# Side-chain swaps in a minibinder against a Rhizobium tubonense DUF982 domain-containing protein

Target sequence: MQEQNRPSLIFTARKSLWRWEIKRMLSDMDWSRGIYVSTTGAEVFQLIDNTRSALKLLMNAWPVSDGRQFVNAMVLCQSVLDGQLDPDRARDAFIEAAWEANVVVRERAKSHP

Starting binder sequence: NEEEEEEEEEEEEEEDEEEEELELEEYLKLLRLKNDFDRAVQRARDYIERSGGGPNPAAMAAMVKEVKRKFRPFISFLESL

Computed backbone of the complex, before any changes:
Amino acid sequence: MQEQNRPSLIFTARKSLWRWEIKRMLSDMDWSRGIYVSTTGAEVFQLIDNTRSALKLLMNAWPVSDGRQFVNAMVLCQSVLDGQLDPDRARDAFIEAAWEANVVVRERAKSHP
Amino acid sequence: NEEEEEEEEEEEEEEDEEEEELELEEYLKLLRLKNDFDRAVQRARDYIERSGGGPNPAAMAAMVKEVKRKFRPFISFLESL
Repeated sequence: MQEQNRPSLIFTARKSLWRWEIKRMLSDMDWSRGIYVSTTGAEVFQLIDNTRSALKLLMNAWPVSDGRQFVNAMVLCQSVLDGQLDPDRARDAFIEAAWEANVVVRERAKSHP
Repeated sequence: NEEEEEEEEEEEEEEDEEEEELELEEYLKLLRLKNDFDRAVQRARDYIERSGGGPNPAAMAAMVKEVKRKFRPFISFLESL
């Protein structure tokens, strides 16, 4: 009688594999230390502390469209999403792309004089 | 009643099959969108590597535009799941 539910267990195992792969891609791919980034010349900063957020900033708000380091950063972020690269390698590449594009990067809060 | 119980069992089994089919369709769509994004990124990387003394800015901008075009549906769909 318990054996009649074995096909359902197989379907459940397949669902778990698909859900695990989705969850992996949705993971934040956290960096060991976040950075404050401003694409407005240091007028407004946002915290970027994970690879997916960095990739979204590269794709949605980057001030250049033809930089070598810009392309390298998107490649390495993509590799992190694939589970093929340490997230901190994408952090390093993102910082290089920011320097290339004159995007301001800071590791400390600026709230104290 | 027995007919209602049979219909409920068939309806429940049918719902399980529909749910799995929807999840597979969503997963396959996600893979398709991700593959499109990945290929656009790879083309941009390959172009820069082939360009030697410096990529043509207009050509690079066109490839980056294509990467962004593929990214938006990919990331939107991923985050909707």

The site was mostly helical. It included a hydrophobic patch around target W18, I22 and M25 and another around M59, V71, M74 and V75, bordered by charged residues. The 81-residue binder met it with two helices. All structures and binding effects described here were computed, and none was measured. Each candidate was built from and compared with the working design, the best one up to that point.

## F37Q and P57N

Binder F37, in the first helix, lay against target L55 and Q78, while P57, in the second, grazed target D66. Swapping both was expected to hurt binding greatly. Binder Q37 kept only a faint contact with target Q78, although N57 settled against target D66. Losing an aromatic ring within the interface was the likelier cause.

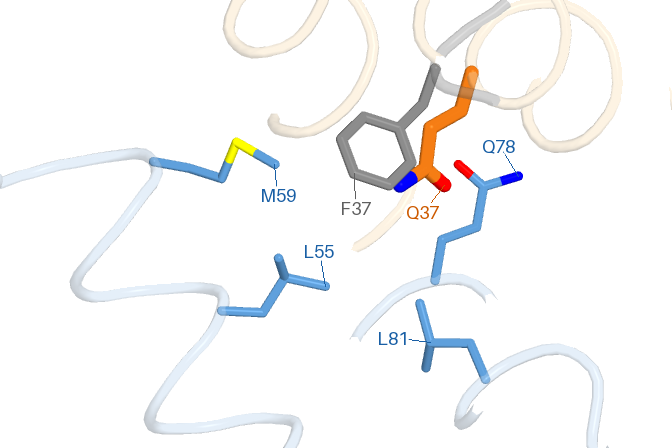
F37Q with target L55, M59, Q78 and L81, with the old side chain in gray, the new in orange and target residues in blue. Throughout, dashed lines are the polar contacts of just the one model drawn; the text follows the consensus of the predictions, so the two can differ.

## E20R and K70E

Two charges were reversed, at binder E20, which touched target F11 and K15, and at K70, which had no lasting partner. Little change in binding was expected. Binder R20 only brushed target R19, and E70 stayed free. Binder E21 gained a salt bridge to target K15 as E23 lost its own to target R19, perhaps an even trade.

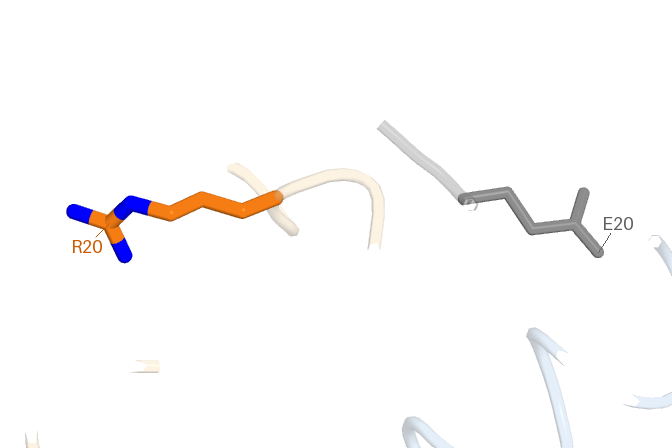
E20R, with the old binder overlaid on the new pose and no target residue near enough to draw.

## E19K and D38E

Binder E19 formed a salt bridge with target R19, and D38 hydrogen-bonded to target Q78 near the like-charged D82. The pair was expected neither to help nor to hurt. Binder K19 lost the bridge, suggesting that it mattered little, while E38 preserved both the hydrogen bond and the unfavorable acidic neighbor.

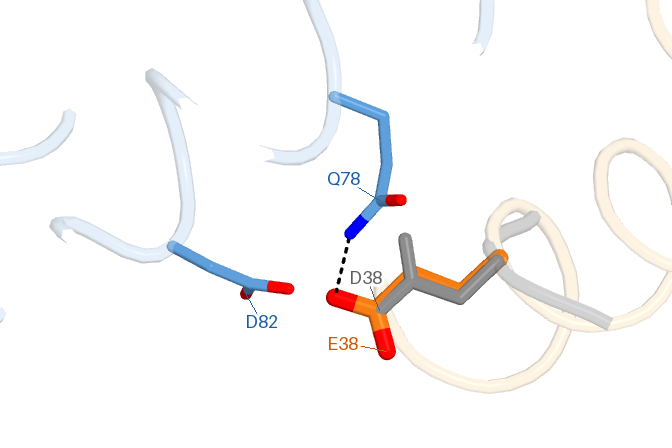
D38E with target Q78 and D82.

## E23D and A61G

This candidate shortened binder E23, which paired with target R19, and A61, which skimmed target S65 and D66. Predicted binding stayed about level. Binder D23 gave up the salt bridge for a faint contact with target W18, and G61 remained marginal. This bridge also seemed dispensable.

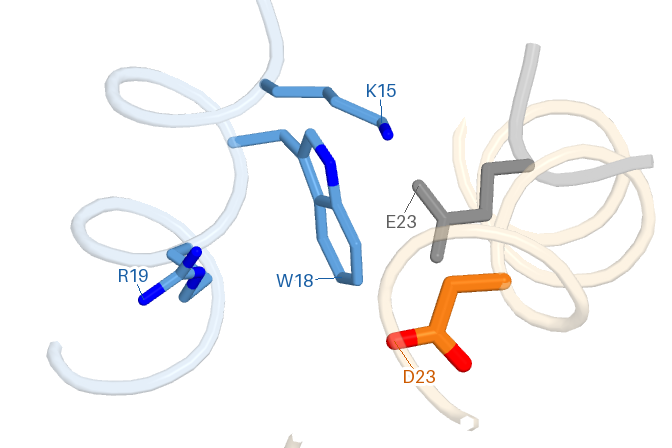
E23D with target K15, W18 and R19.

## L30F and F71L

Binder L30 rested on target M25, and F71 on target L55, K56 and M59. The swaps were expected to make little difference. The pose shifted, with binder F30 meeting target W18 and I22, and L71 meeting target L55, M59 and M74. New contacts may have offset those lost by binder L24 and Y27.

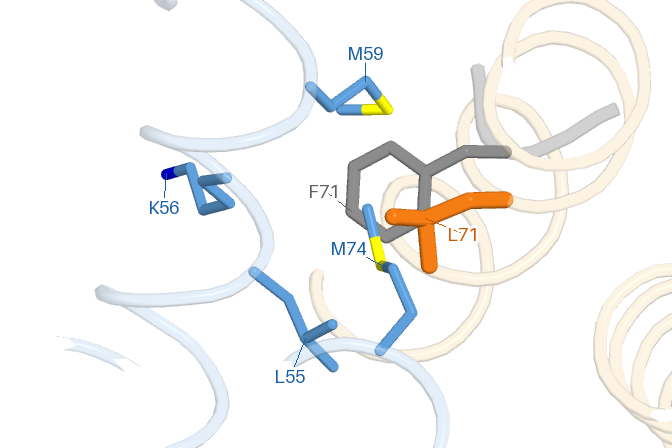
F71L with target L55, K56, M59 and M74.

## V41I and K68F

Bulkier hydrophobic residues replaced binder V41, which touched target V75, and K68, which touched target M59. This was expected to hurt. Binder I41 added target M74 and Q78, and F68 added target F70, but binder V67 and I75 lost contacts. The extra bulk may have displaced neighboring side chains.

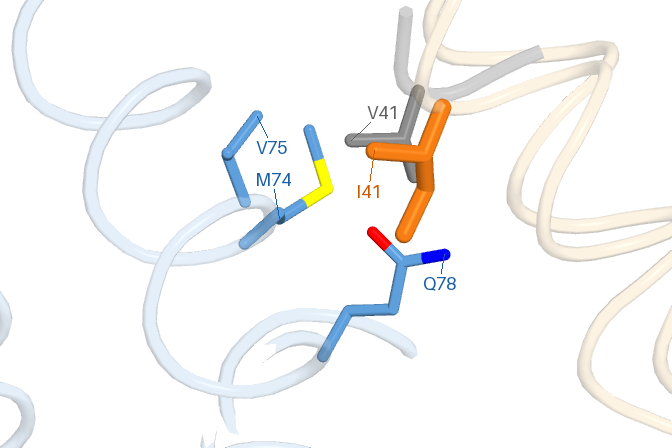
V41I with target M74, V75 and Q78.

## E20K and L24R

Positive charges were introduced at binder E20, beside target F11 and K15, and L24, beside target W18. Expected binding was essentially unchanged. Binder K20 still touched target K15, whereas R24 left the interface, so the leucine probably contributed little.

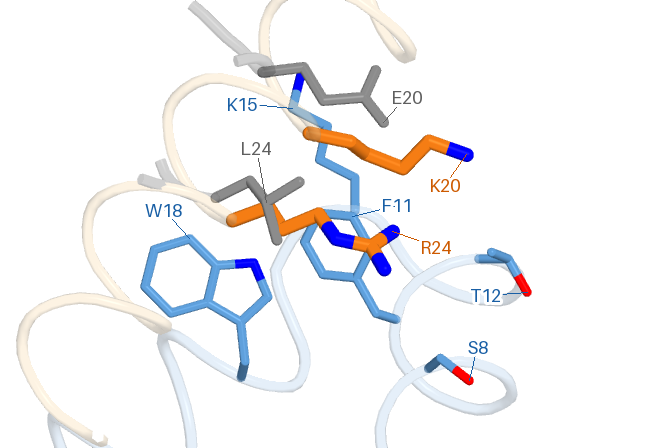
E20K and L24R with target S8, F11, T12, K15 and W18.

## E20R and R72M

Binder E20, next to target F11 and K15, was swapped together with R72, which made no consistent contact. Neither help nor harm was expected. Binder R20 and M72 only grazed target R19 and N60, respectively. As in the earlier E20R candidate, one nearby salt bridge replaced another, suggesting an adaptable edge.

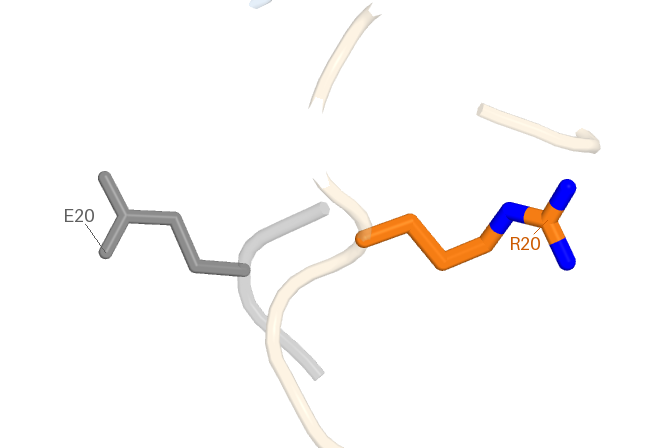
E20R, with the old binder superimposed on the new pose and no target residue within drawing range.

## P55G and F71L

Binder P55, in the connecting loop, brushed target R68, and F71 lay on target L55, K56 and M59. The expected effect was again neutral. Binder G55 lost contact, and L71 exchanged target K56 for M74. Leucine apparently supplied enough hydrophobic surface in both candidates that carried it. The starting sequence remained the working design.

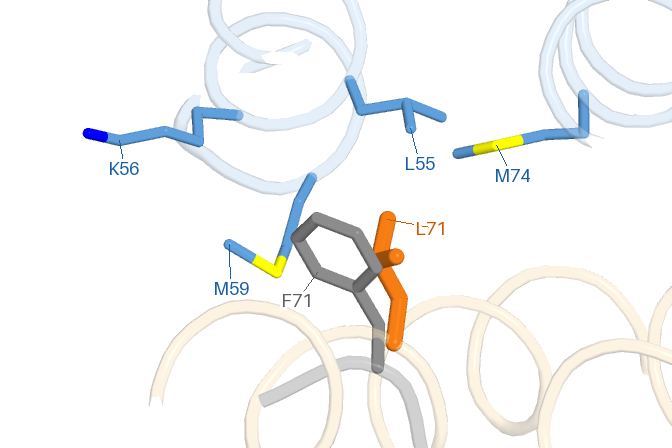
F71L with target L55, K56, M59 and M74.

## E7Q and F71W

Binder E7 had no regular contact with the target, whereas F71 sat against target L55, K56 and M59. These swaps were expected to help, and both entered the working design. Binder W71 covered target K56, M59 and N60, while Q7 stayed unengaged. Elsewhere, binder E23 gained a salt bridge to target K15, and G52 a backbone hydrogen bond to target R68. The broader ring plausibly suited this partly polar surface, but neither swap was tested alone.

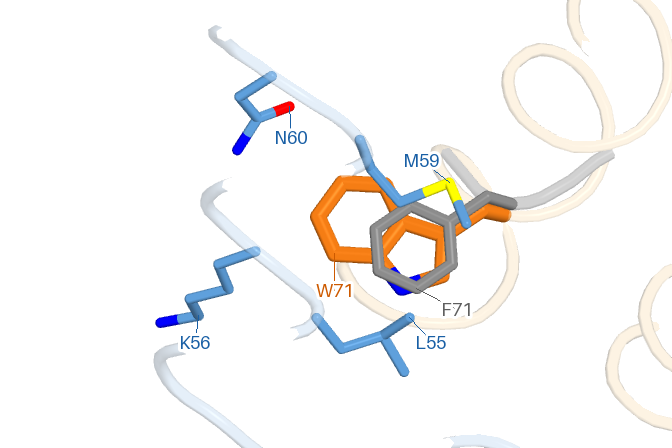
F71W with target L55, K56, M59 and N60.

## M60Y and K68R

Binder M60 lay on the target loop at D66 and G67, and K68 on target M59. Together the swaps were expected to hurt. Binder Y60 touched target D66, R68 and V71, and the new arginine hydrogen-bonded to the backbone of target L58 and M59. However, binder G52 lost its hydrogen bond, and L30 and A61 lost contacts, which may have outweighed the gains.

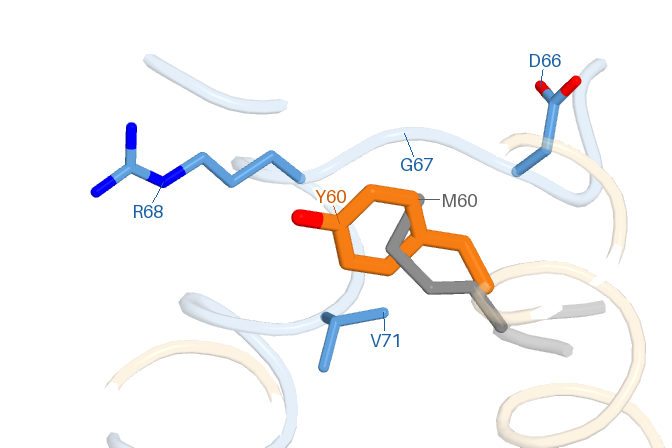
M60Y with target D66, G67, R68 and V71.

## M60Y and F74Y

The same swap of binder M60, on target D66 and G67, was next combined with one at F74, which touched target L81. This candidate was expected to help and became the working design. Binder Y60 lay across target G67, R68 and V71, while Y74 only skimmed target M25. Binder R45 gained a hydrogen bond to target S79, and the backbone bond to target R68 passed from binder G52 to G53. The opposite outcomes of the two M60Y candidates implied that the accompanying swap mattered, so Y60 could not take sole credit.

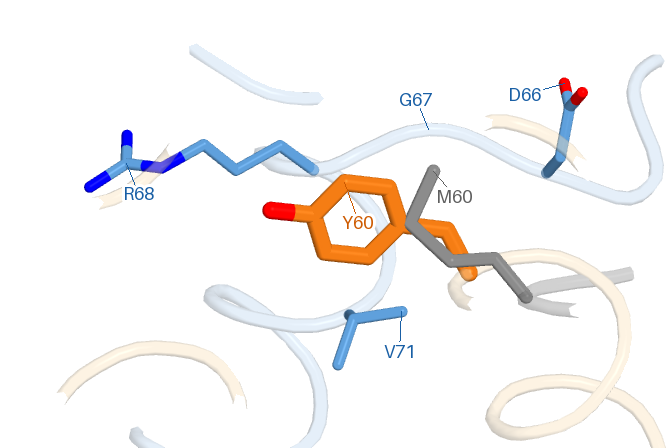
M60Y beside target D66, G67, R68 and V71.

## K68V and L78V

Valine replaced binder K68, now against target M59 and M74, and L78, against target M25 and L26. The change was expected to hurt severely. The binder could no longer be placed reliably, leaving no contacts to interpret. Valine's short reach and weak helix preference were possible causes.

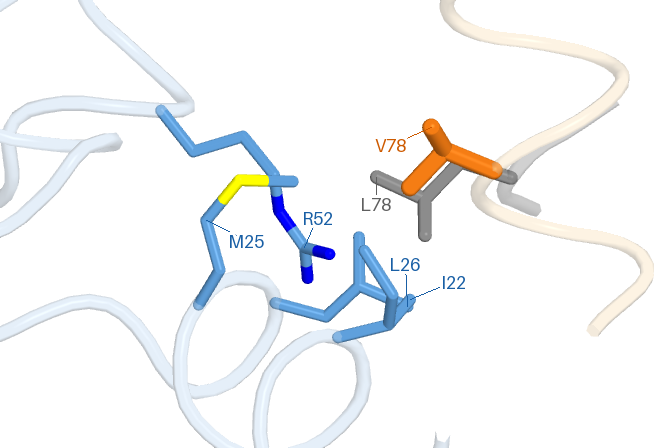
L78V with target I22, M25, L26 and R52.

## K68F and E79I

Binder K68 touched target M59 and M74, and E79 formed a salt bridge with target K56. Replacing them was expected to hurt greatly, and no trustworthy bound arrangement emerged. Removing the charge pair may have contributed, although K68F had now appeared in two unfavorable candidates.

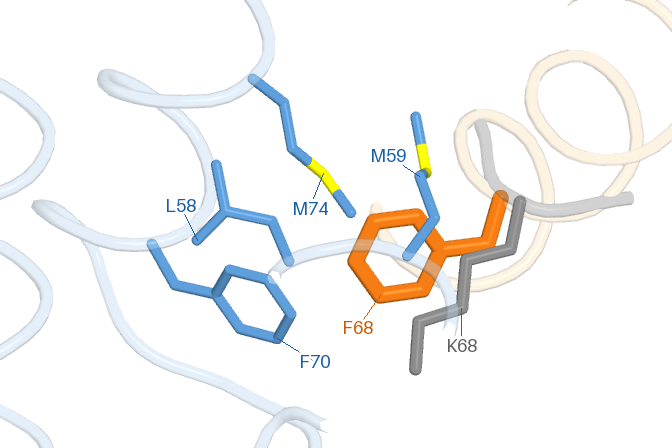
K68F, with the variant overlaid on the earlier design's pose, beside target L58, M59, F70 and M74.

## E19Y and I48G

Binder E19 by now had no stable partner, while I48 rested on target V71 and N72. A large loss of binding was expected. Binder Y19 and G48 merely grazed target K15 and R68, respectively, and the hydrogen bonds to target Q78 and S79 disappeared. Glycine probably removed a hydrophobic support and loosened the helix.

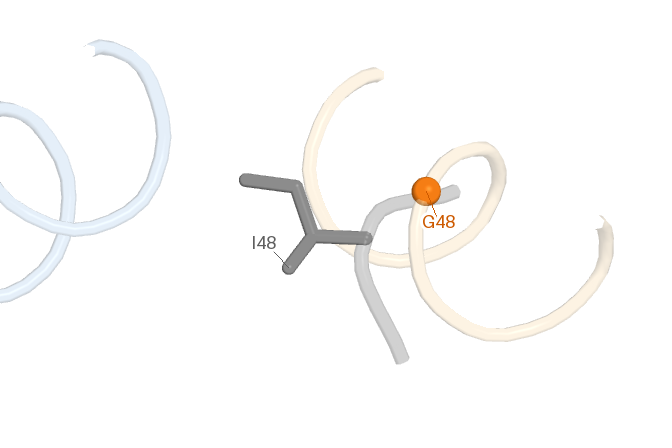
I48G, with the old binder overlaid on the new pose and no target residue close enough to show.

## K34R and L78E

Binder K34 touched target M25 and paired with target D82, and L78 lay on target M25 and L26. These swaps were expected to hurt. Binder R34 kept both contacts and added a hydrogen bond to the backbone of target L81. Binder E78 gained a salt bridge to target R52 but left M25. Placing a charge against target L26 may have cost more than the new bonds returned.

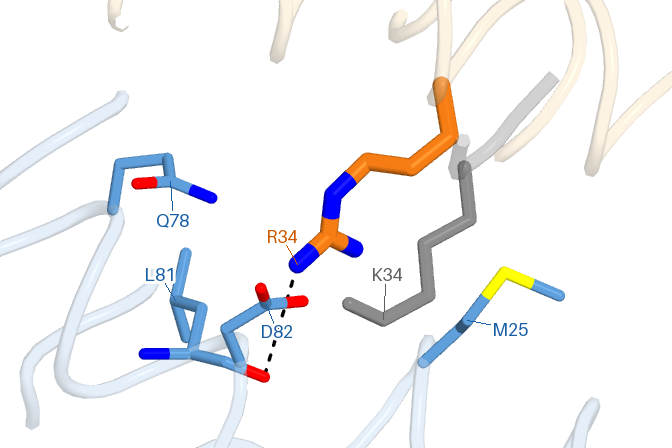
K34R with target M25, Q78, L81 and D82.

## E19W and A61E

Larger residues replaced the unengaged binder E19 and A61, which lightly touched target S65 and D66. Binding was expected to stay much the same. Binder W19 reached target R19 and I22, and E61 met target S65. The contacts did not explain the lack of benefit.

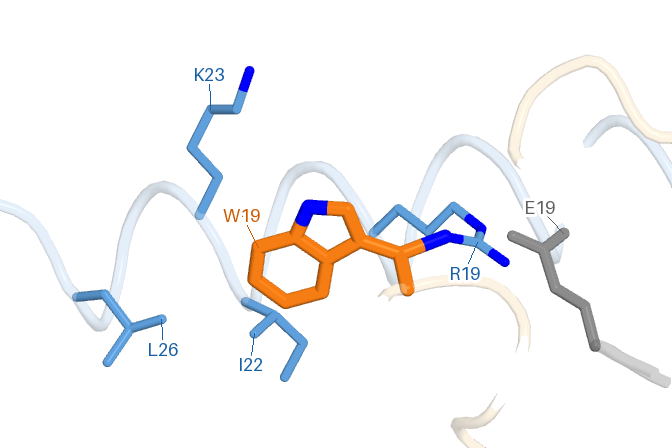
E19W, with the old binder overlaid on the new pose, beside target R19, I22, K23 and L26.

## E23I and M63L

Binder E23 lay against target K15 and W18, and M63 against target V71. The combination was expected to hurt. Binder I23 kept the same partners, but L63 lost contact, suggesting that branched leucine could not match methionine's flexible reach.

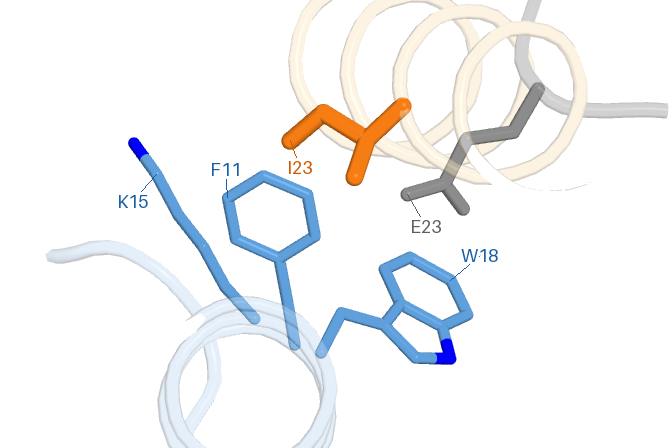
E23I, with the old binder overlaid on the new pose, beside target F11, K15 and W18.

## The design with E7Q, M60Y, F71W and F74Y

The best design carried these four swaps. It was predicted to bind better than the start, with a confidently modelled interface.

Final binder sequence: NEEEEEQEEEEEEEEDEEEEELELEEYLKLLRLKNDFDRAVQRARDYIERSGGGPNPAAYAAMVKEVKRKWRPYISFLESL

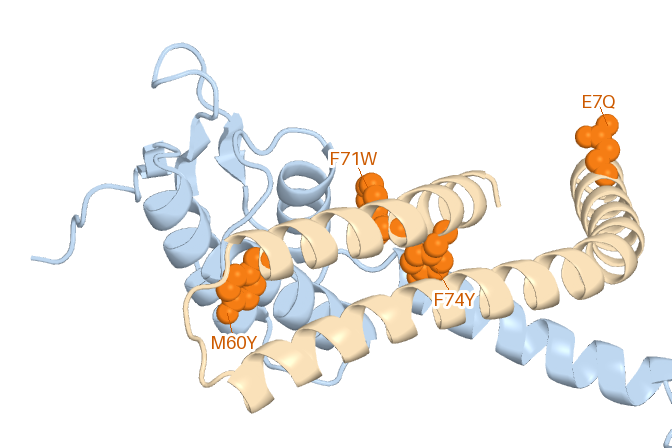
The final complex, with the target in pale blue, the binder in pale orange and the changed side chains as orange spheres.

## What the predictions favored

The predictions favored a continuous hydrophobic face against target M59, V71, M74 and V75. On the binder, this meant aromatic F37 and W71, aliphatic V41 and I48, flexible M63, and Y60 in company with Y74. Binder L78 covered target M25 and L26. Around this face, binder K34 and E79 paired with target D82 and K56, and binder D38 and R45 hydrogen-bonded to target Q78 and S79. Lysine appeared preferable at binder position 68, since every candidate replacing it fared worse. Because swaps came in pairs, these preferences remained inferences.

Changing charges at binder positions 19, 20 and 24 offered little predicted gain. The changes to avoid appeared to be polar residues at binder positions 37 and 78, reduced reach at 48, 63 or 78, and added bulk at 41 and 68 together.